# Side-chain swaps in a minibinder against RidA

The target is the enamine deaminase RidA from Actinomycetes.

Target sequence: MTVHLHRKPKGLGEPLGRYSHVGVVADGDPVFIAGQVGMAEDGQLYGDGSFADQVRGAYANLGTALAAVGGTFADIVKMTTYLVGGGTHLPEFMSVRGEVFAEIYPDGGYPPNTLLFVERLVEEPLLIEIEAVAAVPGAAQVAVDDA

Starting binder sequence: GKKDLTIQGEMYKYKQNGKTKYEVYFYLTDKDGDVRLVSAAFFDDDIDPEDVYDSMYDEVYDKYLK

Every structure and every effect on binding described here is a computed prediction rather than a measurement.

## Mutant 1

Q: What happens when the binder swaps Gly1 to Asn, Gln8 to Ile and Lys21 to Glu?

A: Predicted binding is about the same, so the starting design remains the parent sequence. Positions 1 and 21 have no lasting contact with the target before or after, and position 8 gives up only a faint touch on the target's Pro91.

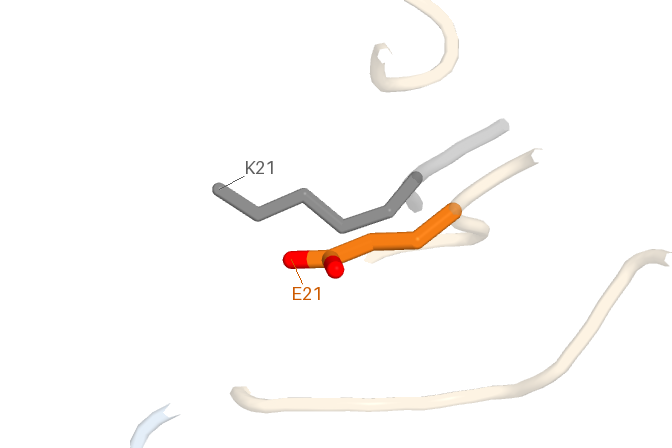
Lys21 to Glu, with the old side chain gray and the new one orange; target residues, blue in close-ups, are too distant to appear here. In every panel, a dashed line is a polar contact in that particular model; the text counts only contacts that most of the models share.

## Mutant 2

Q: How do Tyr27 to Thr, Leu37 to Trp and Phe42 to Leu fare?

A: They are expected to hurt and are dropped. The binder's Tyr27 lies against target Leu90 and Pro91, and its Phe42 against target Glu14, Leu16 and Gly17. Losing these rings or crowding position 37 could be responsible, but the mutant cannot be placed reliably on the target.

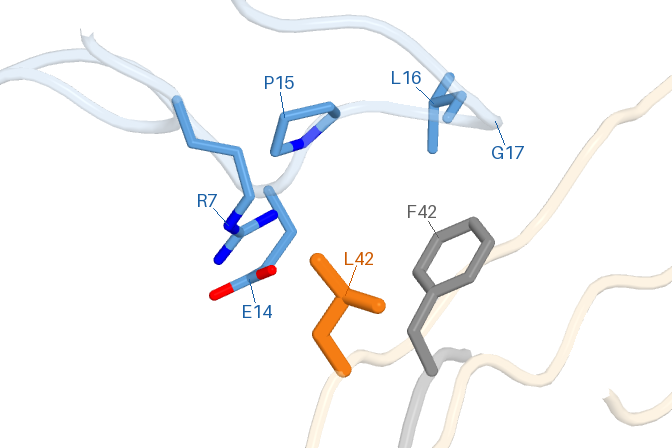
Phe42 to Leu near target Glu14, Leu16 and Gly17.

## Mutant 3

Q: What does Tyr14 to Phe do?

A: This swap is predicted to strengthen binding and enters the parent sequence. From the binder's first strand, either ring rests on the target's Arg18. The hydroxyl seems dispensable, though the contacts do not show why removing it helps.

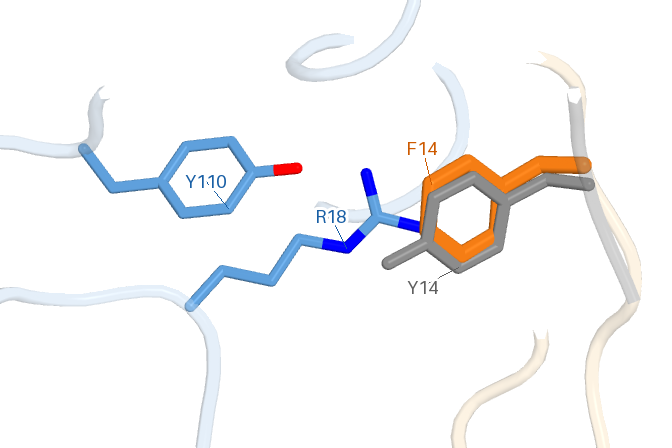
Tyr14 to Phe beside target Arg18 and Tyr110.

## Mutant 4

Q: What about Asn17 to His, Tyr25 to Leu and Tyr27 to Gly?

A: Much weaker binding is predicted, and the parent sequence stands. The binder's Asn17 hydrogen-bonds to target Asp107, while the two tyrosines on its second strand cover target Leu90, Pro91 and Met94. Stripping that hydrophobic cover is a plausible cause, but there is no trustworthy model of the mutant complex.

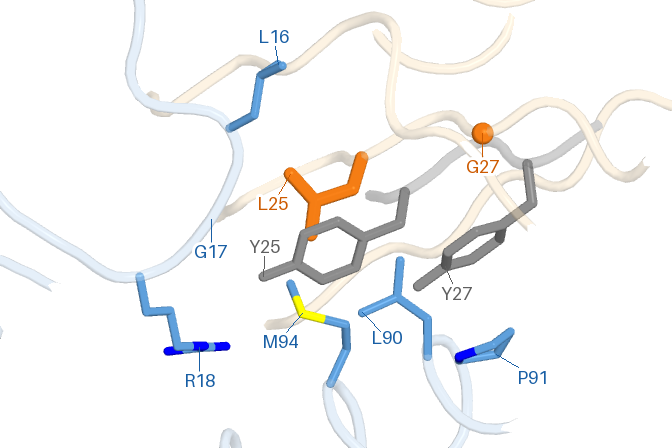
Tyr25 to Leu and Tyr27 to Gly, with target Leu90, Pro91 and Met94.

## Mutant 5

Q: What if Asn17 to His comes with Val35 to Gln and Phe42 to Trp?

A: The combination is expected to hurt badly and is discarded. Its position on the target is uncertain. In the parent sequence, Val35 on the third strand nestles against target Gly87 and Pro91, where a longer, polar glutamine may fit poorly, though any of the swaps could contribute.

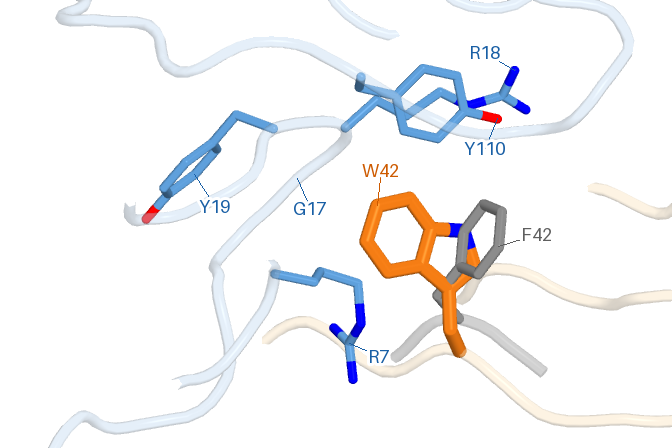
Phe42 to Trp near target Arg7, Gly17 and Arg18.

## Mutant 6

Q: Does Glu23 to Asp make a difference?

A: Predicted binding hardly moves, so Glu23 stays. Both acids form a salt bridge with the target's Arg18, suggesting that this second-strand position tolerates either length.

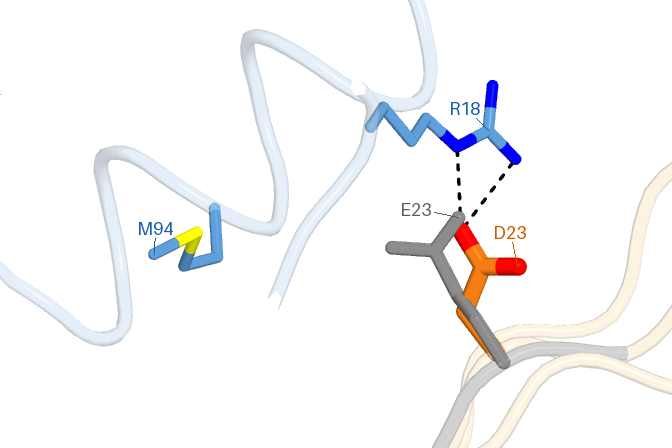
Glu23 to Asp beside target Arg18 and Met94.

## Mutant 7

Q: What comes of Tyr12 to His, Tyr27 to Phe and Ser39 to Asp?

A: Together they are predicted to strengthen binding, and all are carried forward. The binder's Phe27 keeps the tyrosine's contacts with target Leu90 and Pro91 and adds Met94. Its His12 still meets target Ser95, and its Asp39 grazes target Leu16. A ring without a hydroxyl may better suit the hydrophobic patch on the target's helix, but no swap can be credited individually.

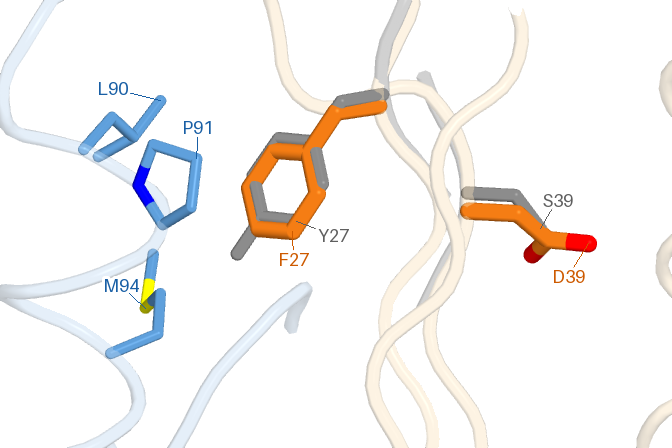
Tyr27 to Phe and Ser39 to Asp, with target Leu90, Pro91 and Met94.

## Mutant 8

Q: How does the binder respond to Glu10 to Met, Leu37 to Val and Phe42 to Tyr?

A: Binding is predicted to weaken, so none is kept. Position 10 shifts from the target's Pro91 to its Ser95, and the smaller Val37 still reaches target Leu16. Binder Tyr42 gains a hydrogen bond to the backbone of target Gly17, and binder His12 gains one to target Ser95. Such bonds need not pay off, since polar groups must shed water to form them.

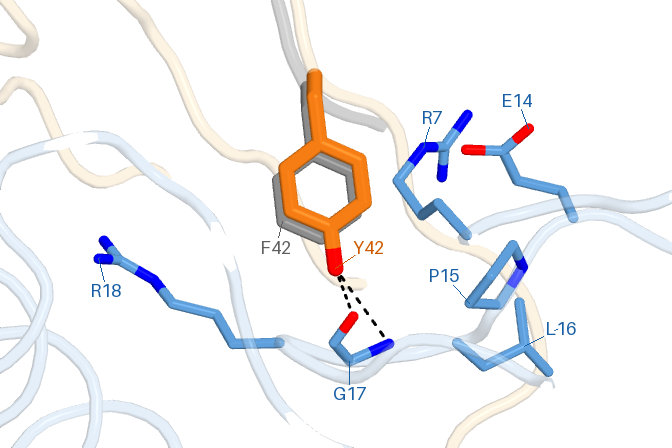
Phe42 to Tyr near target Leu16, Gly17 and Arg18.

## Mutant 9

Q: What is the effect of Val35 to Arg?

A: It is expected to hurt severely, and valine stays. Valine fits against the target's Gly87 and Pro91, whereas the arginine mutant finds no dependable placement. The spot probably cannot accommodate a long, charged side chain, which also fits the suspicion about glutamine in mutant 5.

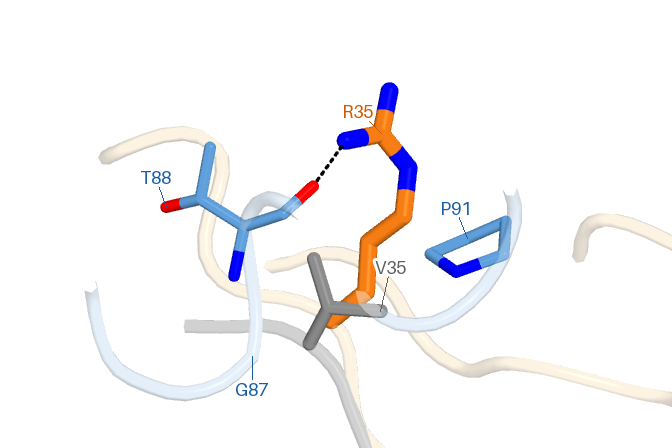
Val35 to Arg beside target Gly87, Thr88 and Pro91.

## Mutant 10

Q: And His12 to Asp?

A: This swap is predicted to weaken binding and is set aside. Histidine leans on the target's Ser95, which aspartate only brushes here. The binder also loses packing between its Glu10 and target Pro91, and between its Asn17 and target Asp107, hinting at a wider shift in fit.

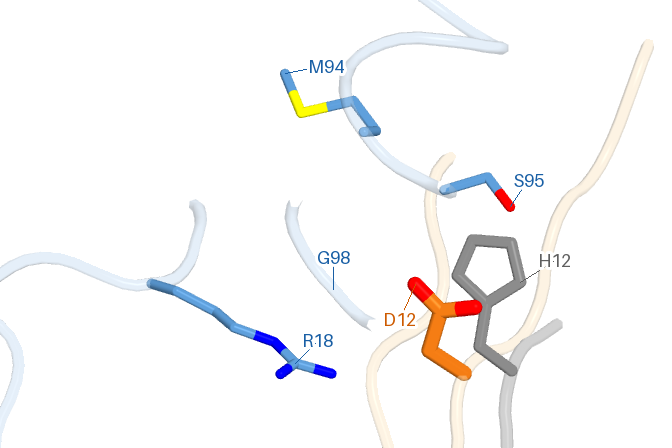
His12 to Asp near target Met94, Ser95 and Gly98.

## Mutant 11

Q: Where do Asn17 to Arg, Phe27 to Val and Asp39 to Tyr lead?

A: Predicted binding falls sharply, leaving the parent sequence unchanged. No convincing complex emerges. Valine is probably too small to span target Leu90, Pro91 and Met94 as the binder's Phe27 does, although the other swaps may disturb contacts with target Pro106, Asp107 and Leu16.

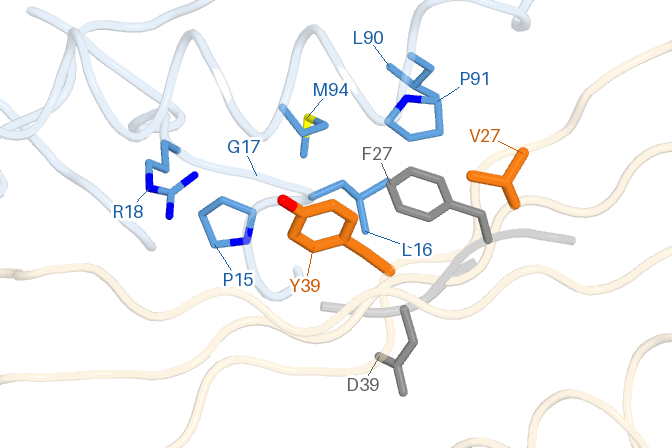
Phe27 to Val and Asp39 to Tyr, with target Leu16, Leu90, Pro91 and Met94.

## Mutant 12

Q: What happens when His12 to Asp and Glu23 to Asp join Leu37 to Ile?

A: The trio is expected to help, and this mutant becomes the parent sequence. Binder Asp12 now hydrogen-bonds to target Ser95, binder Asp23 keeps the salt bridge to target Arg18, and isoleucine replaces leucine against target Leu16. The binder's Phe14 and Gln16 also reach target Ala102.

Alone, Asp12 is predicted to hurt and Asp23 to change little. Either Ile37 outweighs that cost or the swaps act together to seat the binder differently.

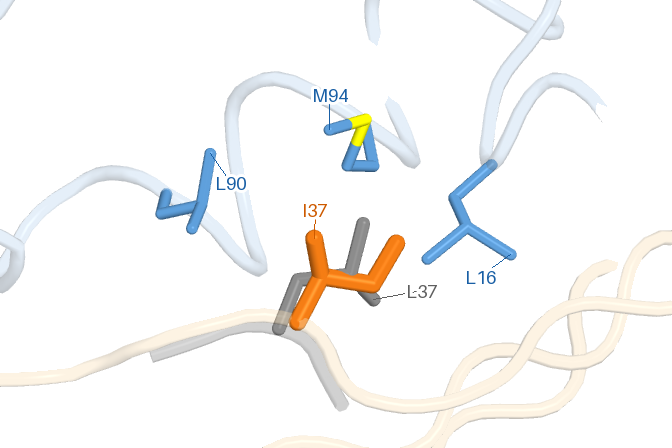
Leu37 to Ile among target Leu16, Leu90 and Met94.

## Mutant 13

Q: How do Phe14 to Leu, Phe27 to Met and Ile37 to Ala turn out?

A: They are predicted to weaken binding greatly and are not adopted. In the parent sequence, position 14 meets target Arg18 and Ala102, position 27 covers the helical patch, and position 37 touches target Leu16. Trimming all three may remove too much packing, but the mutant's contacts cannot be modelled with confidence.

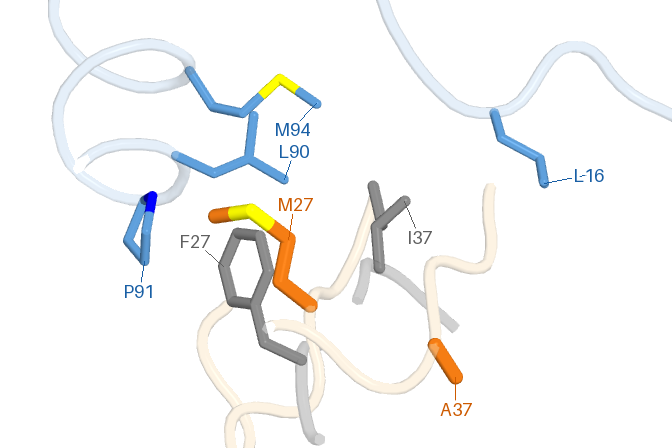
Phe27 to Met and Ile37 to Ala, with target Leu16, Leu90, Pro91 and Met94.

## Mutant 14

Q: What does Phe14 to Leu do by itself?

A: Stronger binding is predicted, and Leu14 joins the parent sequence. The side chain leaves the target's Arg18 and Ala102 for its Gly98 and Glu99, while binder Asn17 gains a hydrogen bond to target Asp107. Leucine may fit this stretch of helix better than either aromatic ring. The loss in mutant 13 therefore probably involves position 27, position 37 or both.

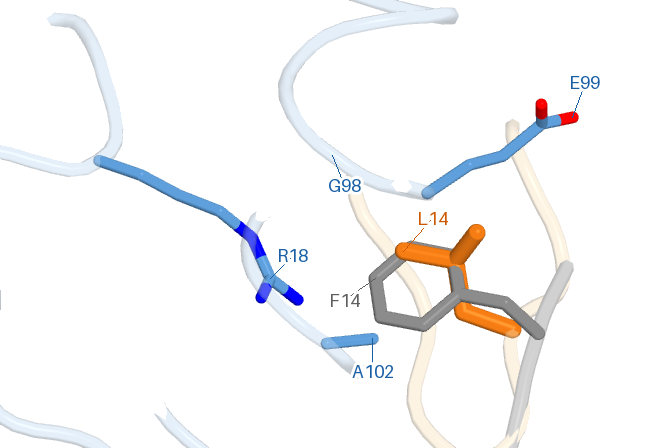
Phe14 to Leu among target Arg18, Gly98, Glu99 and Ala102.

## Mutant 15

Q: What about Gly1 to Asn alone?

A: The swap is expected to be neutral and is not retained. Neither residue at this end of the binder makes a persistent contact with the target.

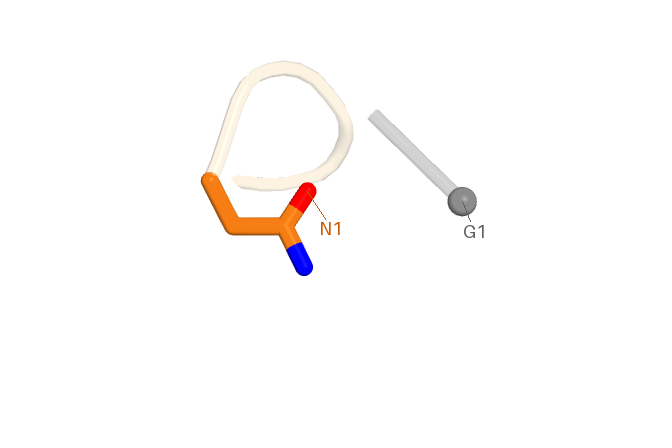
Gly1 to Asn, with the old binder overlaid on the new pose and no target residue near enough to draw.

## Mutant 16

Q: What follows from Leu14 to Phe, Glu50 to Asp and Asp51 to Glu?

A: These swaps are expected to hurt, so the parent sequence holds. Phenylalanine returns to target Arg18 and Ala102, giving up Gly98 and Glu99. Positions 50 and 51, in the binder's helix, have no stable target contact, so undoing mutant 14 is the likely cause.

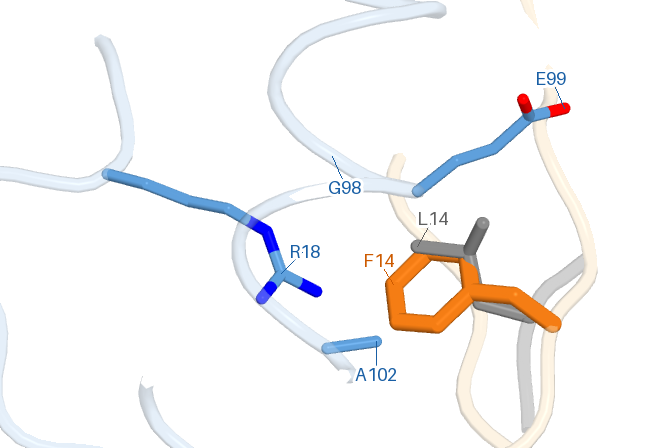
Leu14 to Phe among target Arg18, Gly98, Glu99 and Ala102.

## Mutant 17

Q: What do Gln8 to Met, Leu14 to Gln and Gln16 to Leu bring?

A: A large loss of binding is predicted, and they are rejected. Binder Met8 settles on target Pro91, and binder Gln14 still meets target Gly98 and Glu99. The binder's Leu16 stays against target Ala102 and Pro106 but loses glutamine's hydrogen bonds to target Arg18, Tyr110 and the Tyr105 backbone. Binder Asn17 also loses its bond to target Asp107. This broken polar network is a plausible cause, though the swaps are not tested separately.

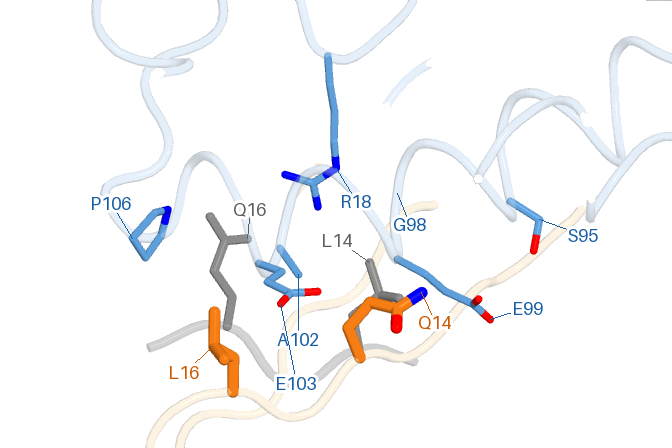
Gln16 to Leu and Leu14 to Gln, with target Arg18, Gly98, Glu99, Ala102 and Pro106.

## What RidA wants from a binder

The best design is mutant 14, which has a confidently modelled interface and is predicted to bind far better than the start. Its net swaps are Tyr12 to Asp, Tyr14 to Leu, Glu23 to Asp, Tyr27 to Phe, Leu37 to Ile and Ser39 to Asp.

Final sequence: GKKDLTIQGEMDKLKQNGKTKYDVYFFLTDKDGDVRIVDAAFFDDDIDPEDVYDSMYDEVYDKYLK

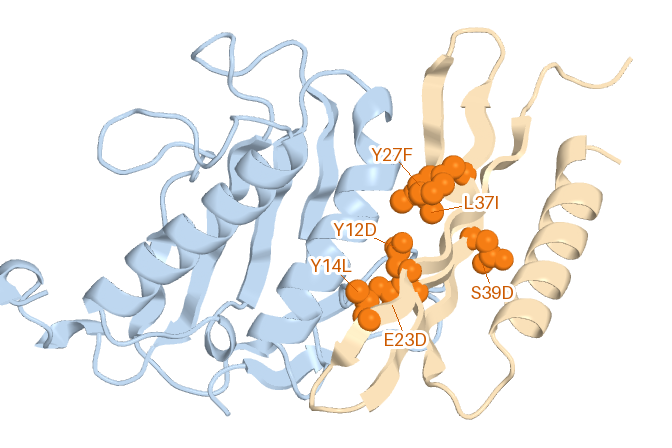
The final complex, with the target pale blue, the binder pale orange and side chains that differ from the start as orange spheres.

The predictions favor a hydrophobic face on the binder's strands. Its Tyr25 and Phe27 cover the target's Leu90, Pro91 and Met94, and its compact Val35 sits on target Gly87. The binder's Ile37, Ala40 and Phe42 line the target loop from Leu16 to Arg18. At binder position 14, leucine is favored over phenylalanine, and phenylalanine over tyrosine.

Around that face, they favor matched polar groups: an acid at binder position 23 for target Arg18, and the binder's Gln16 and Asn17 for hydrogen bonds to the target loop from Tyr105 to Tyr110. Binder Asp12, facing target Ser95, is favored only alongside Asp23 and Ile37 among the mutants tried.

The predictions argue against a long polar or charged side chain at binder position 35. They also caution against removing the ring at 27 or replacing Gln16 or Phe42, although that evidence comes only from combined swaps.